Student: The target is the DUF1653 domain-containing protein from Magnetococcus.

Target sequence: MPPTTVKTGRYRHYKGGTYRVLGMVRHSEDERWMVHYLCEYDNNSAWVRPLHNWLSEPAPGILRFAPLDETMEN

Starting minibinder: MADVSLYVAPPDPERDDEEVLRVFPVNAEISEEELEAMSSEELYEAAKRLLRENGLEDALRRLEAQNGKAAGIITENGILFSVEPREES

A model of the two together, with the target as the first chain:
């Protein structure tokens, strides 16, 4: 199944923290995709985590990371 | 340019089971061709040198305490070269 591309921008973790996606990183040996992001509440520390985890739903219909930037057009 | 990455493992994996790599900016001048040619041991030694040279003592201690497990080097083109495979959990 093809992965959904994660767009750069700000996201809200379902527990309330905010993050900023910088792009994607690929593992050289197993070709897995990982999300490269900043943890805004932790002084913009930089991290990567597996794509499937980023896209997962901790409960049905609940996104682990929900996009923030598109809602500012109001 | 390349940076060092390390997994920051939780103290209690039963409470925090996320695999999370923290990225440390060391701005190394290592090409992807050079990284592709390195063995896992060479990658480990490079990661240690880069952390030491950049004064990242807490990260260096963690890398040595983990014996290189879950460490890597990330290029500016977004490729992670891992010191060891991560399939042990």
């Amino acid at each position: 199944m093809p992965p959904t591309t994660v767009k750069t921008g700000r996201y809200r973790h379902y527990k309330g923290g905010t993050y900023r996606v910088l792009g994607m990183v690929r593992h050289s040996e197993d070709e897995r995709w990982m999300v490269h992001y900043l943890c805004e509440y932790d002084n913009n520390s930089a991290w990567v985590r597996p794509l499937h985890n980023w896209l997962s739903e901790p409960a049905p219909g609940i996104l682990r990371f929900a996009p923030l930037d598109e809602t500012m057009e109001n | 340019m390349a940076d060092v990455s390390l997994y920051v493992a939780p103290p209690d994996p039963e409470r925090d089971d996320e695999e999370v790599l923290r990225v440390f900016p060391v701005n190394a001048e290592i090409s992807e061709e050079e990284l592709e040619a390195m063995s896992s041991e060479e990658l480990y030694e490079a990661a240690k040198r880069l952390l030491r040279e950049n004064g990242l003592e807490d990260a260096l201690r963690r890398l040595e305490a983990q014996n290189g497990k879950a460490a890597g080097i990330i290029t500016e083109n977004g490729i992670l070269f891992s010191v060891e495979p991560r399939e042990e959990s």

Tutor: Every verdict on binding here comes from a prediction, and the structures too are computed rather than measured.

Student: The first trial is P10V, in the binder's first strand, where proline makes no steady target contact. Is that bad news for binding?

Tutor: No, the prediction is good news. V10 makes no steady contact either, but binder Y7 now meets target H36, and binder D12 meets target W47. Valine suits a strand better than proline and may help position its neighbours. This becomes the template, the best design so far.

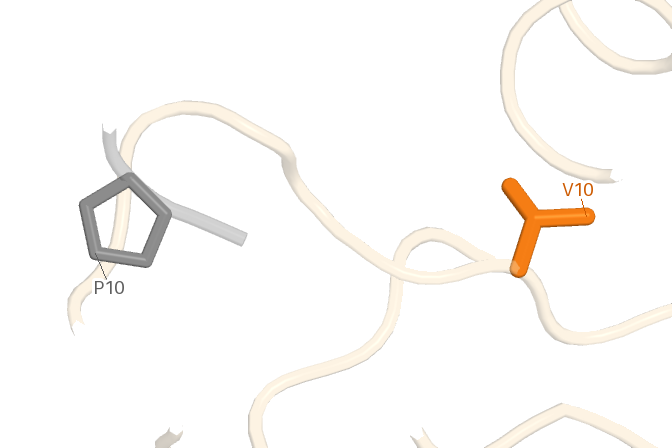
P10V, with the old binder laid onto the new pose and no target residue near enough to draw; close-ups show old side chains in gray, new ones in orange and target residues in blue. Each close-up shows one of several predicted models, with close polar atoms joined by dashes; the description keeps to bonds found in a majority of the models.

Student: Predict how S40A with N77K affects complex formation. These helix and loop residues have no steady hold on the target.

Tutor: It is predicted to be about unaffected, so the template stays. Neither replacement engages the target, and binder I79 and S82 lose their packing against target R26 and H27 at no apparent cost.

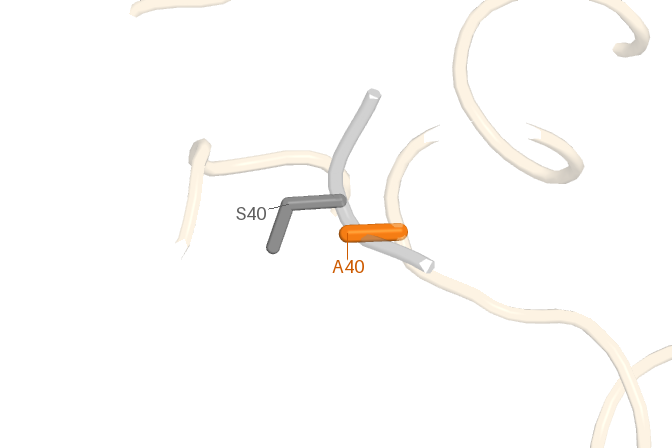
S40A, with no target residue near enough to draw.

Student: In the binder's fourth strand, L80 pairs its backbone with target R26 and S28 and rests against H27, while F81 leans on target S28. Does L80I with F81A bind better or worse?

Tutor: Worse, by prediction, so both are dropped. I80 keeps just a backbone hydrogen bond to S28, and A81 hardly reaches that residue. Branching near the backbone may disturb the pairing, or the lost ring may matter; this trial cannot separate them.

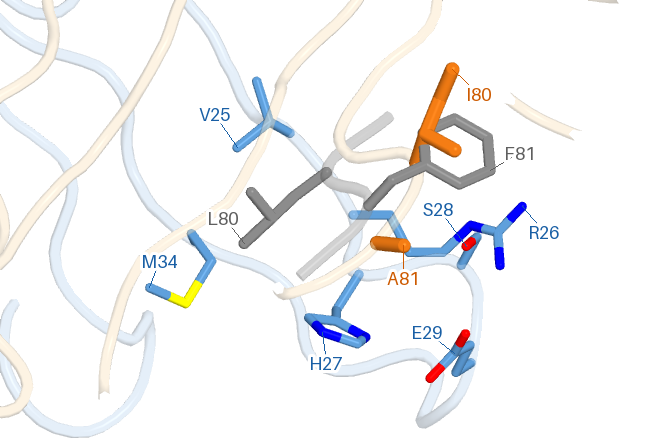
L80I and F81A beside target V25, R26, H27, S28, E29 and M34.

Student: Binder G78 pairs with target R26, and binder S82 hydrogen-bonds and packs with target H27. Is the G78P, S82G variant a weaker or stronger partner?

Tutor: Neither, in the model, and the template stands. P78 keeps the pairing and adds contact with target V25, G82 bonds to H27 through its backbone, and binder L80 reaches target M34. Backbone bonding probably makes these swaps tolerable.

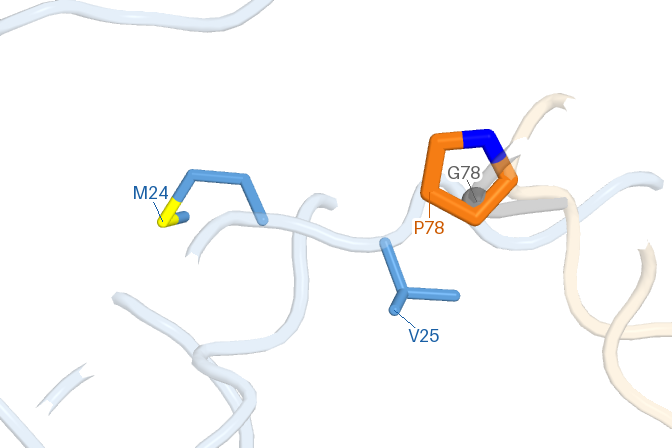
G78P beside target M24 and V25.

Student: What would you anticipate from D16E with E19D? In this binder loop, D16 has no steady contact, while E19 forms a salt bridge with target R32 and touches P50.

Tutor: Essentially no predicted change, so neither is kept. E16 stays free, and the shorter D19 keeps P50 but loses the bridge. Binder E84 pairs with R32 instead, which might compensate.

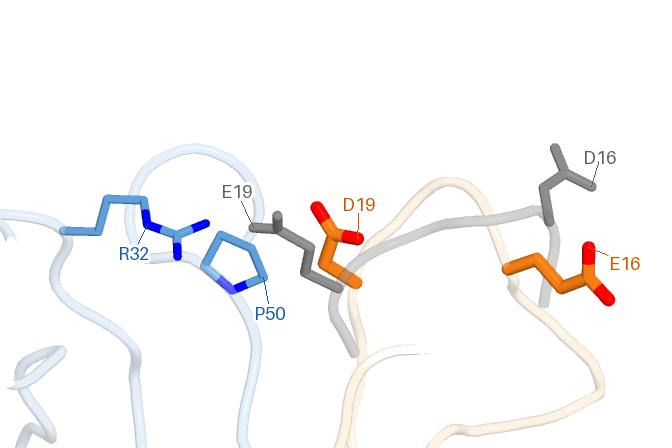
E19D and D16E, with target R32 and P50.

Student: The next trial combines E19D with Y7W, E18S and E84V. Binder Y7 lies against target H36, E18 grazes target N53, and E84 has no steady contact in the template. Bad news?

Tutor: Neither good nor bad in the prediction, and the template holds. W7 still meets H36, D19 keeps only P50, and S18 and V84 make no steady contact. With no acid at 84 to compensate, the bridge to R32 looks dispensable.

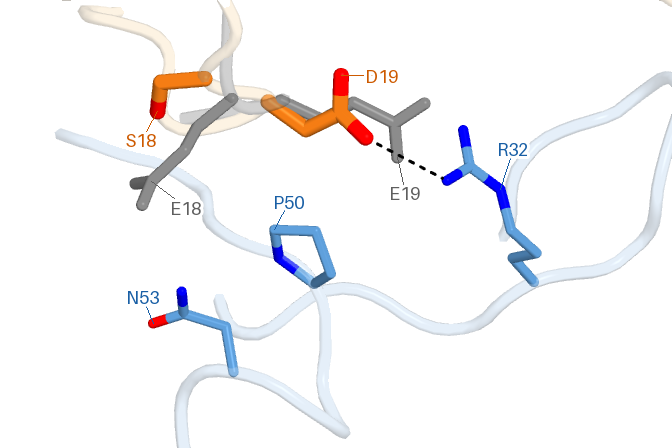
E19D and E18S, with target R32, P50 and N53.

Student: Predict the effect of E19Q with I74L. The first removes the charge facing target R32; I74, in the binder's third strand, rests on target V25.

Tutor: Complex formation is predicted to be much the same, so neither carries forward. Q19 keeps target P50 without the bridge, and L74 still covers V25. Either hydrophobic shape seems adequate there.

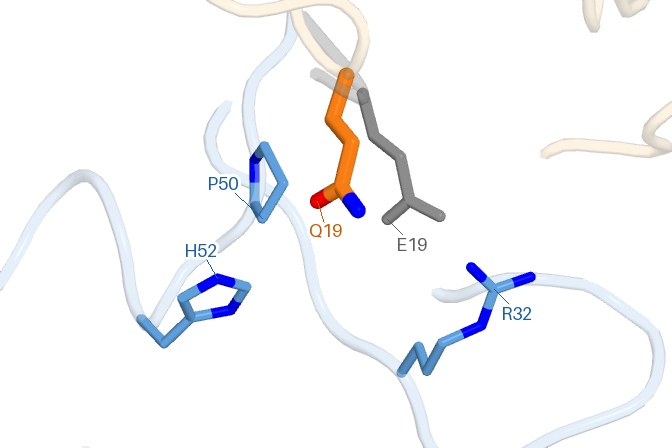
E19Q, with target R32, P50 and H52.

Student: L21, in the binder's second strand, both pairs its backbone with target V48 and packs against it. Does L21V leave binding better or worse?

Tutor: Worse, the model says, and leucine stays. V21 keeps the backbone bond but loses the packing. This lone swap suggests that valine is too short to make a useful hydrophobic contact.

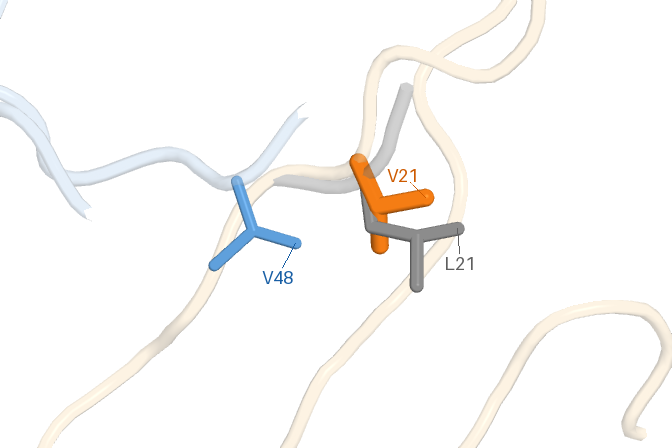
L21V beside target V48.

Student: Is L80M alone a weaker or stronger partner? That leucine pairs with target R26 and S28 and touches H27.

Tutor: Apparently neither, by prediction, so the template is unchanged. M80 preserves the pairing and the H27 contact, although another hydrogen bond to S28 and some neighbouring packing disappear. Flexible methionine seems to fit leucine's space.

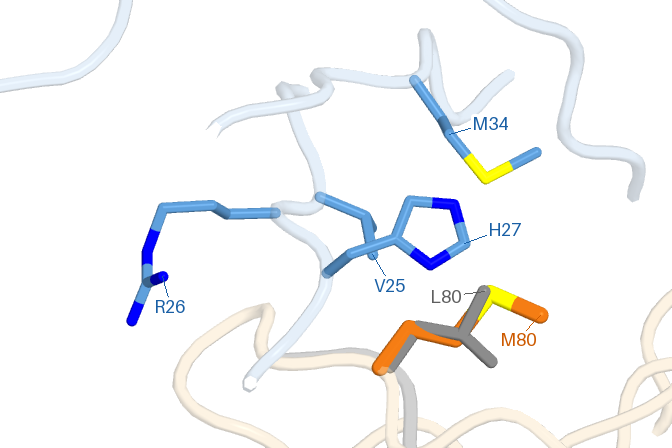
L80M beside target V25, R26, H27 and M34.

Student: What would you anticipate from Y7L, L21I, L80E and F81D together? The old residues touch target H36, V48, the R26 to S28 stretch and S28, respectively.

Tutor: A steep predicted decline, and all are discarded. The model cannot place the binder confidently, so new contacts are unknown. Putting two acids where hydrophobic side chains packed is a plausible cause, but the other swaps may contribute.

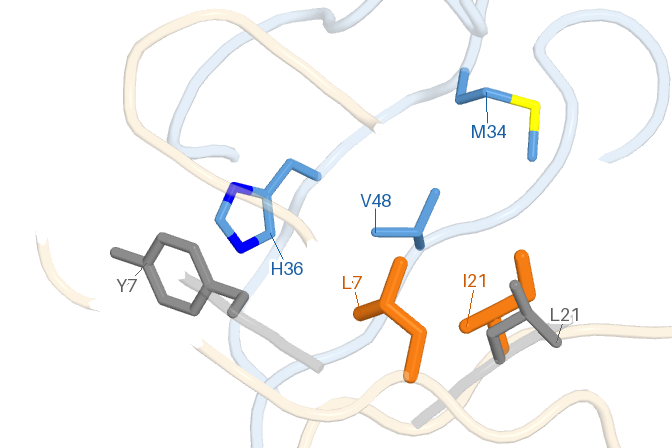
L21I and Y7L, with target M34, H36 and V48.

Student: Now L80M comes with M1G, V20I and S89Q. Binder V20 lies against target W47 and R49, L80 pairs with target R26 and S28, and the chain ends make no steady contact. Is this bad news?

Tutor: No, it is predicted to be good news, and all four enter the template. I20 and M80 keep their predecessors' contacts, and the ends stay free. Since L80M alone is neutral, the larger isoleucine may cover W47 better, but nothing isolates its effect.

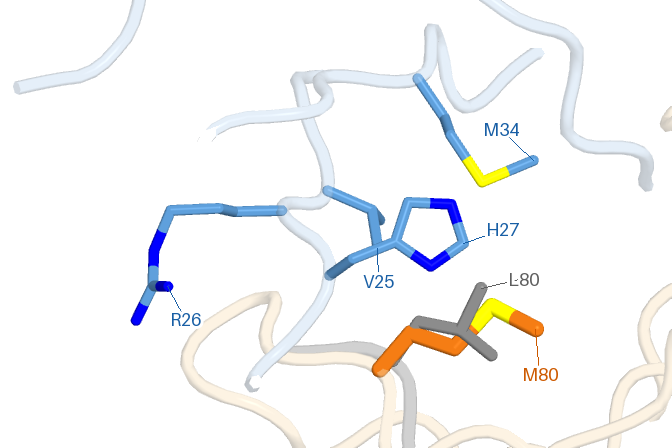
L80M in this combination, beside target V25, R26, H27 and M34.

Student: Predict the outcome of R62E, I79T, F81L and S82P. Binder R62 sits in a helix without steady target contact, I79 and F81 flank target S28, and S82 hydrogen-bonds to target H27.

Tutor: Complex formation is predicted to be disfavoured, so none is kept. E62 stays free, T79 still touches S28, and L81 only grazes it. P82 trades the hydrogen bond for packing against target H27 and E29. Other contacts come and go, but poorer hydrophobic cover around S28 could explain the decline.

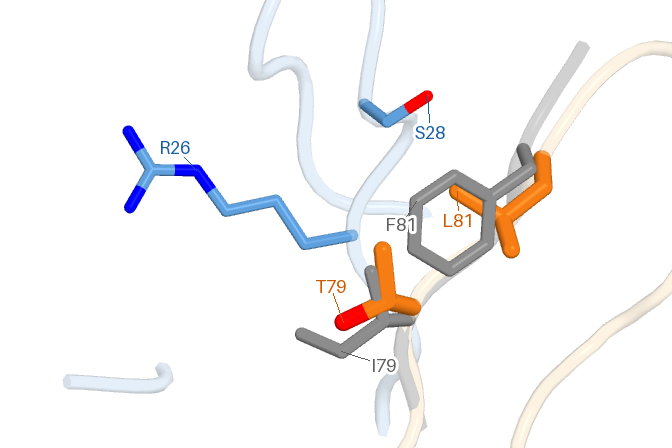
I79T and F81L beside target R26 and S28.

Student: Does Y7D with E88D bind better or worse? Binder Y7 rests on target H36, and E88, in the tail, has no steady contact.

Tutor: Better, in the prediction, and both join the template. D7 only brushes H36, D88 stays free, and binder M80 loses one hydrogen bond to target S28. The contacts don't explain the gain, though the ring at 7 seems unnecessary.

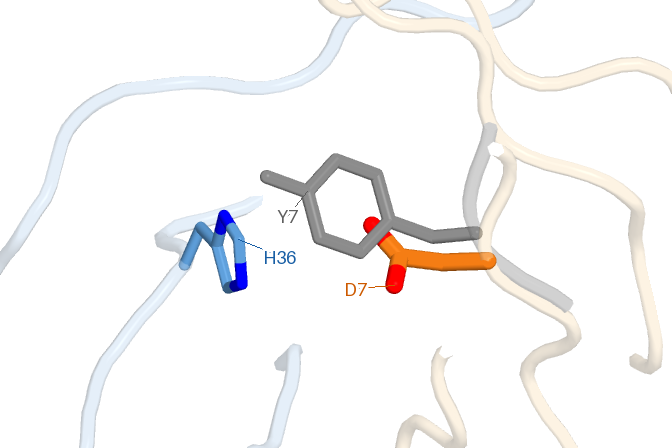
Y7D beside target H36.

Student: Binder S82 now only skims target H27 and R32, and E87 makes no steady contact. Is the S82P, E87L variant weaker or stronger?

Tutor: Weaker, the prediction suggests, so the template remains. P82 presses against target H27 and E29, L87 stays free, and binder M80 regains its bond to target S28. Despite the added contacts, proline may strain the strand, though E87L could share the blame.

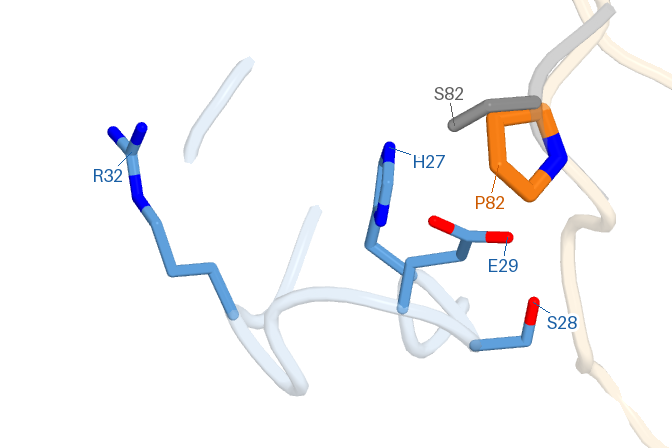
S82P beside target H27, S28, E29 and R32.

Student: What would you anticipate from N67G with I79T? The binder's loop residue N67 has no steady contact, and I79 leans on target S28.

Tutor: A predicted decline, and both are dropped. G67 stays free, T79 keeps the contact, and binder M80 again recovers its bond to S28. Smaller, polar threonine may pack less well, or glycine may loosen the loop.

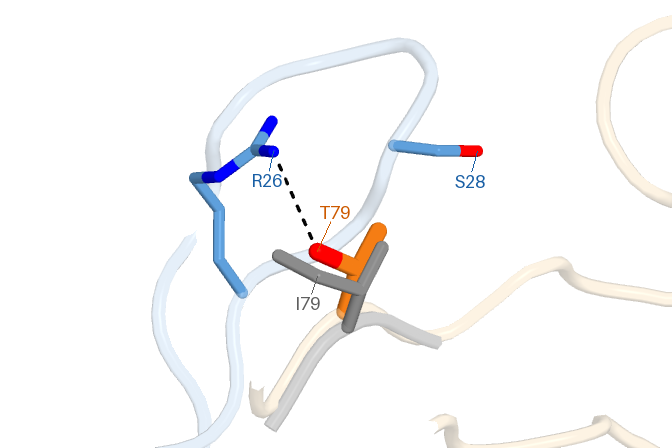
I79T beside target R26 and S28.

Student: Are I20L, R22F, I79E and F81S together bad news? Binder I20 touches target W47 and R49, R22 touches target S45 and W47, and I79 and F81 flank target S28.

Tutor: Yes, the prediction is very bad news, and none is kept. No reliable pose emerges. Both contact patches change at once, and losing the hydrophobic pair around S28 is only one possible cause.

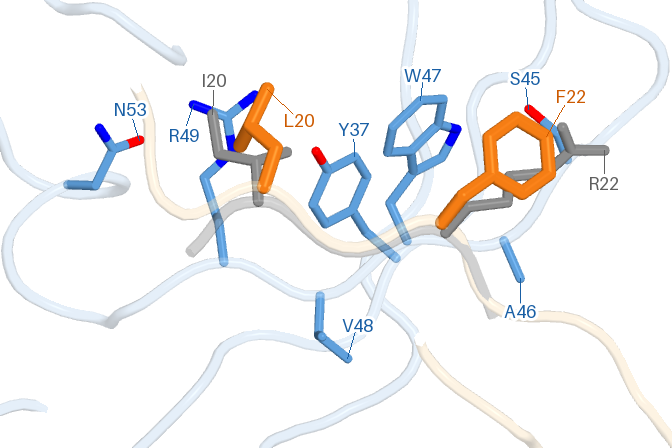
I20L and R22F, with target Y37, S45 to R49 and N53.

Student: Predict the outcome of just I79T with S82P, where isoleucine meets target S28 and serine skims target H27 and R32.

Tutor: Complex formation is predicted to be disfavoured, so the template stays. T79 keeps S28, P82 meets target H27 and E29, and binder M80 regains its extra bond. Every variant carrying either swap fares worse, which suggests the strand suits neither, though neither appears alone.

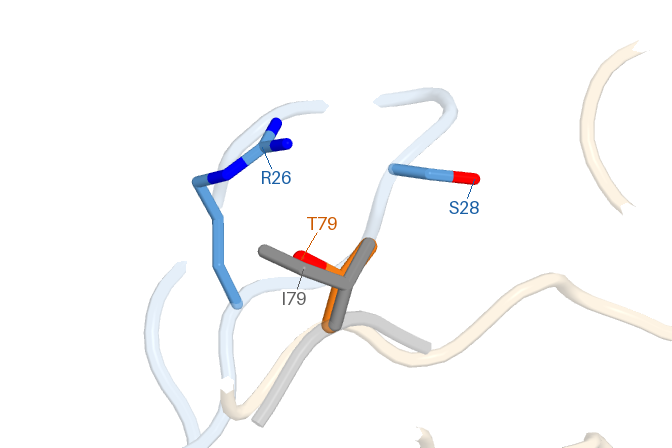
I79T in this pairing, beside target R26 and S28.

Student: Do A9R, E19D, L21P and R22Q leave binding better or worse? Binder A9 grazes target V48, E19 touches target P50, L21 pairs with V48, and R22 lies against target S45 and W47.

Tutor: Far worse, by prediction, with no trustworthy pose, so all are discarded. Proline lacks the backbone NH used in strand pairing, making L21P a likely suspect. E19D is tolerated in earlier trials, but A9R and R22Q could contribute.

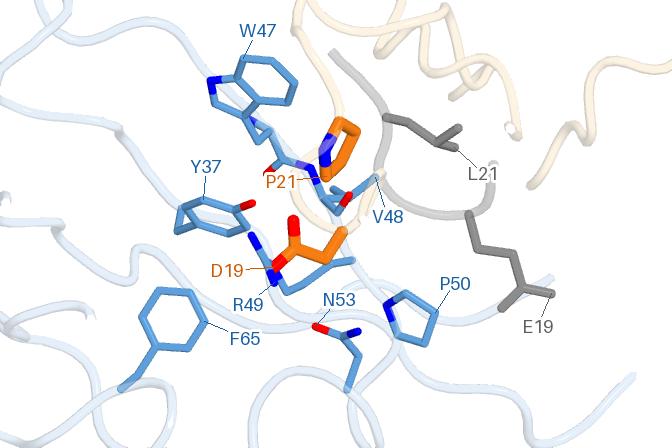
E19D and L21P, with the variant laid onto the earlier design's pose, near target Y37, W47 to P50, N53 and F65.

Student: Which design is best overall?

Tutor: The template carrying M1G, Y7D, P10V, V20I, L80M, E88D and S89Q. It is predicted to bind far better than the start, with a confidently modelled interface.

Its sequence: GADVSLDVAVPDPERDDEEILRVFPVNAEISEEELEAMSSEELYEAAKRLLRENGLEDALRRLEAQNGKAAGIITENGIMFSVEPREDQ

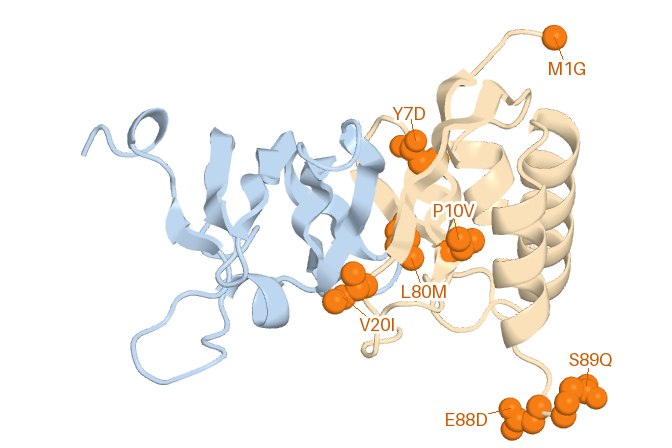
The whole final complex, with the target pale blue, the binder pale orange and side chains that differ from the start as orange spheres.

Student: So what does this target want from a binder?

Tutor: The predictions favour backbone pairing along two target edges, backed by hydrophobic packing. On one, binder L21 and V23 pair with target V48 and A46, and leucine's reach at 21 appears to matter. Target W47 is surrounded by binder D12, R15, I20, R22 and V23, and valine rather than proline at 10 seems to help indirectly.

On the other edge, binder G78 and M80 pair with target R26 and S28. The predictions favour leucine or methionine at 80, isoleucine at 79 and phenylalanine at 81, with isoleucine or leucine at 74 against target V25. Neither a ring at 7 nor a salt bridge from 19 looks necessary.

They disfavour shortening L21 and, on the evidence of combined swaps, small or polar residues at 79 and 81, isoleucine or an acid at 80, and proline at 21 or 82.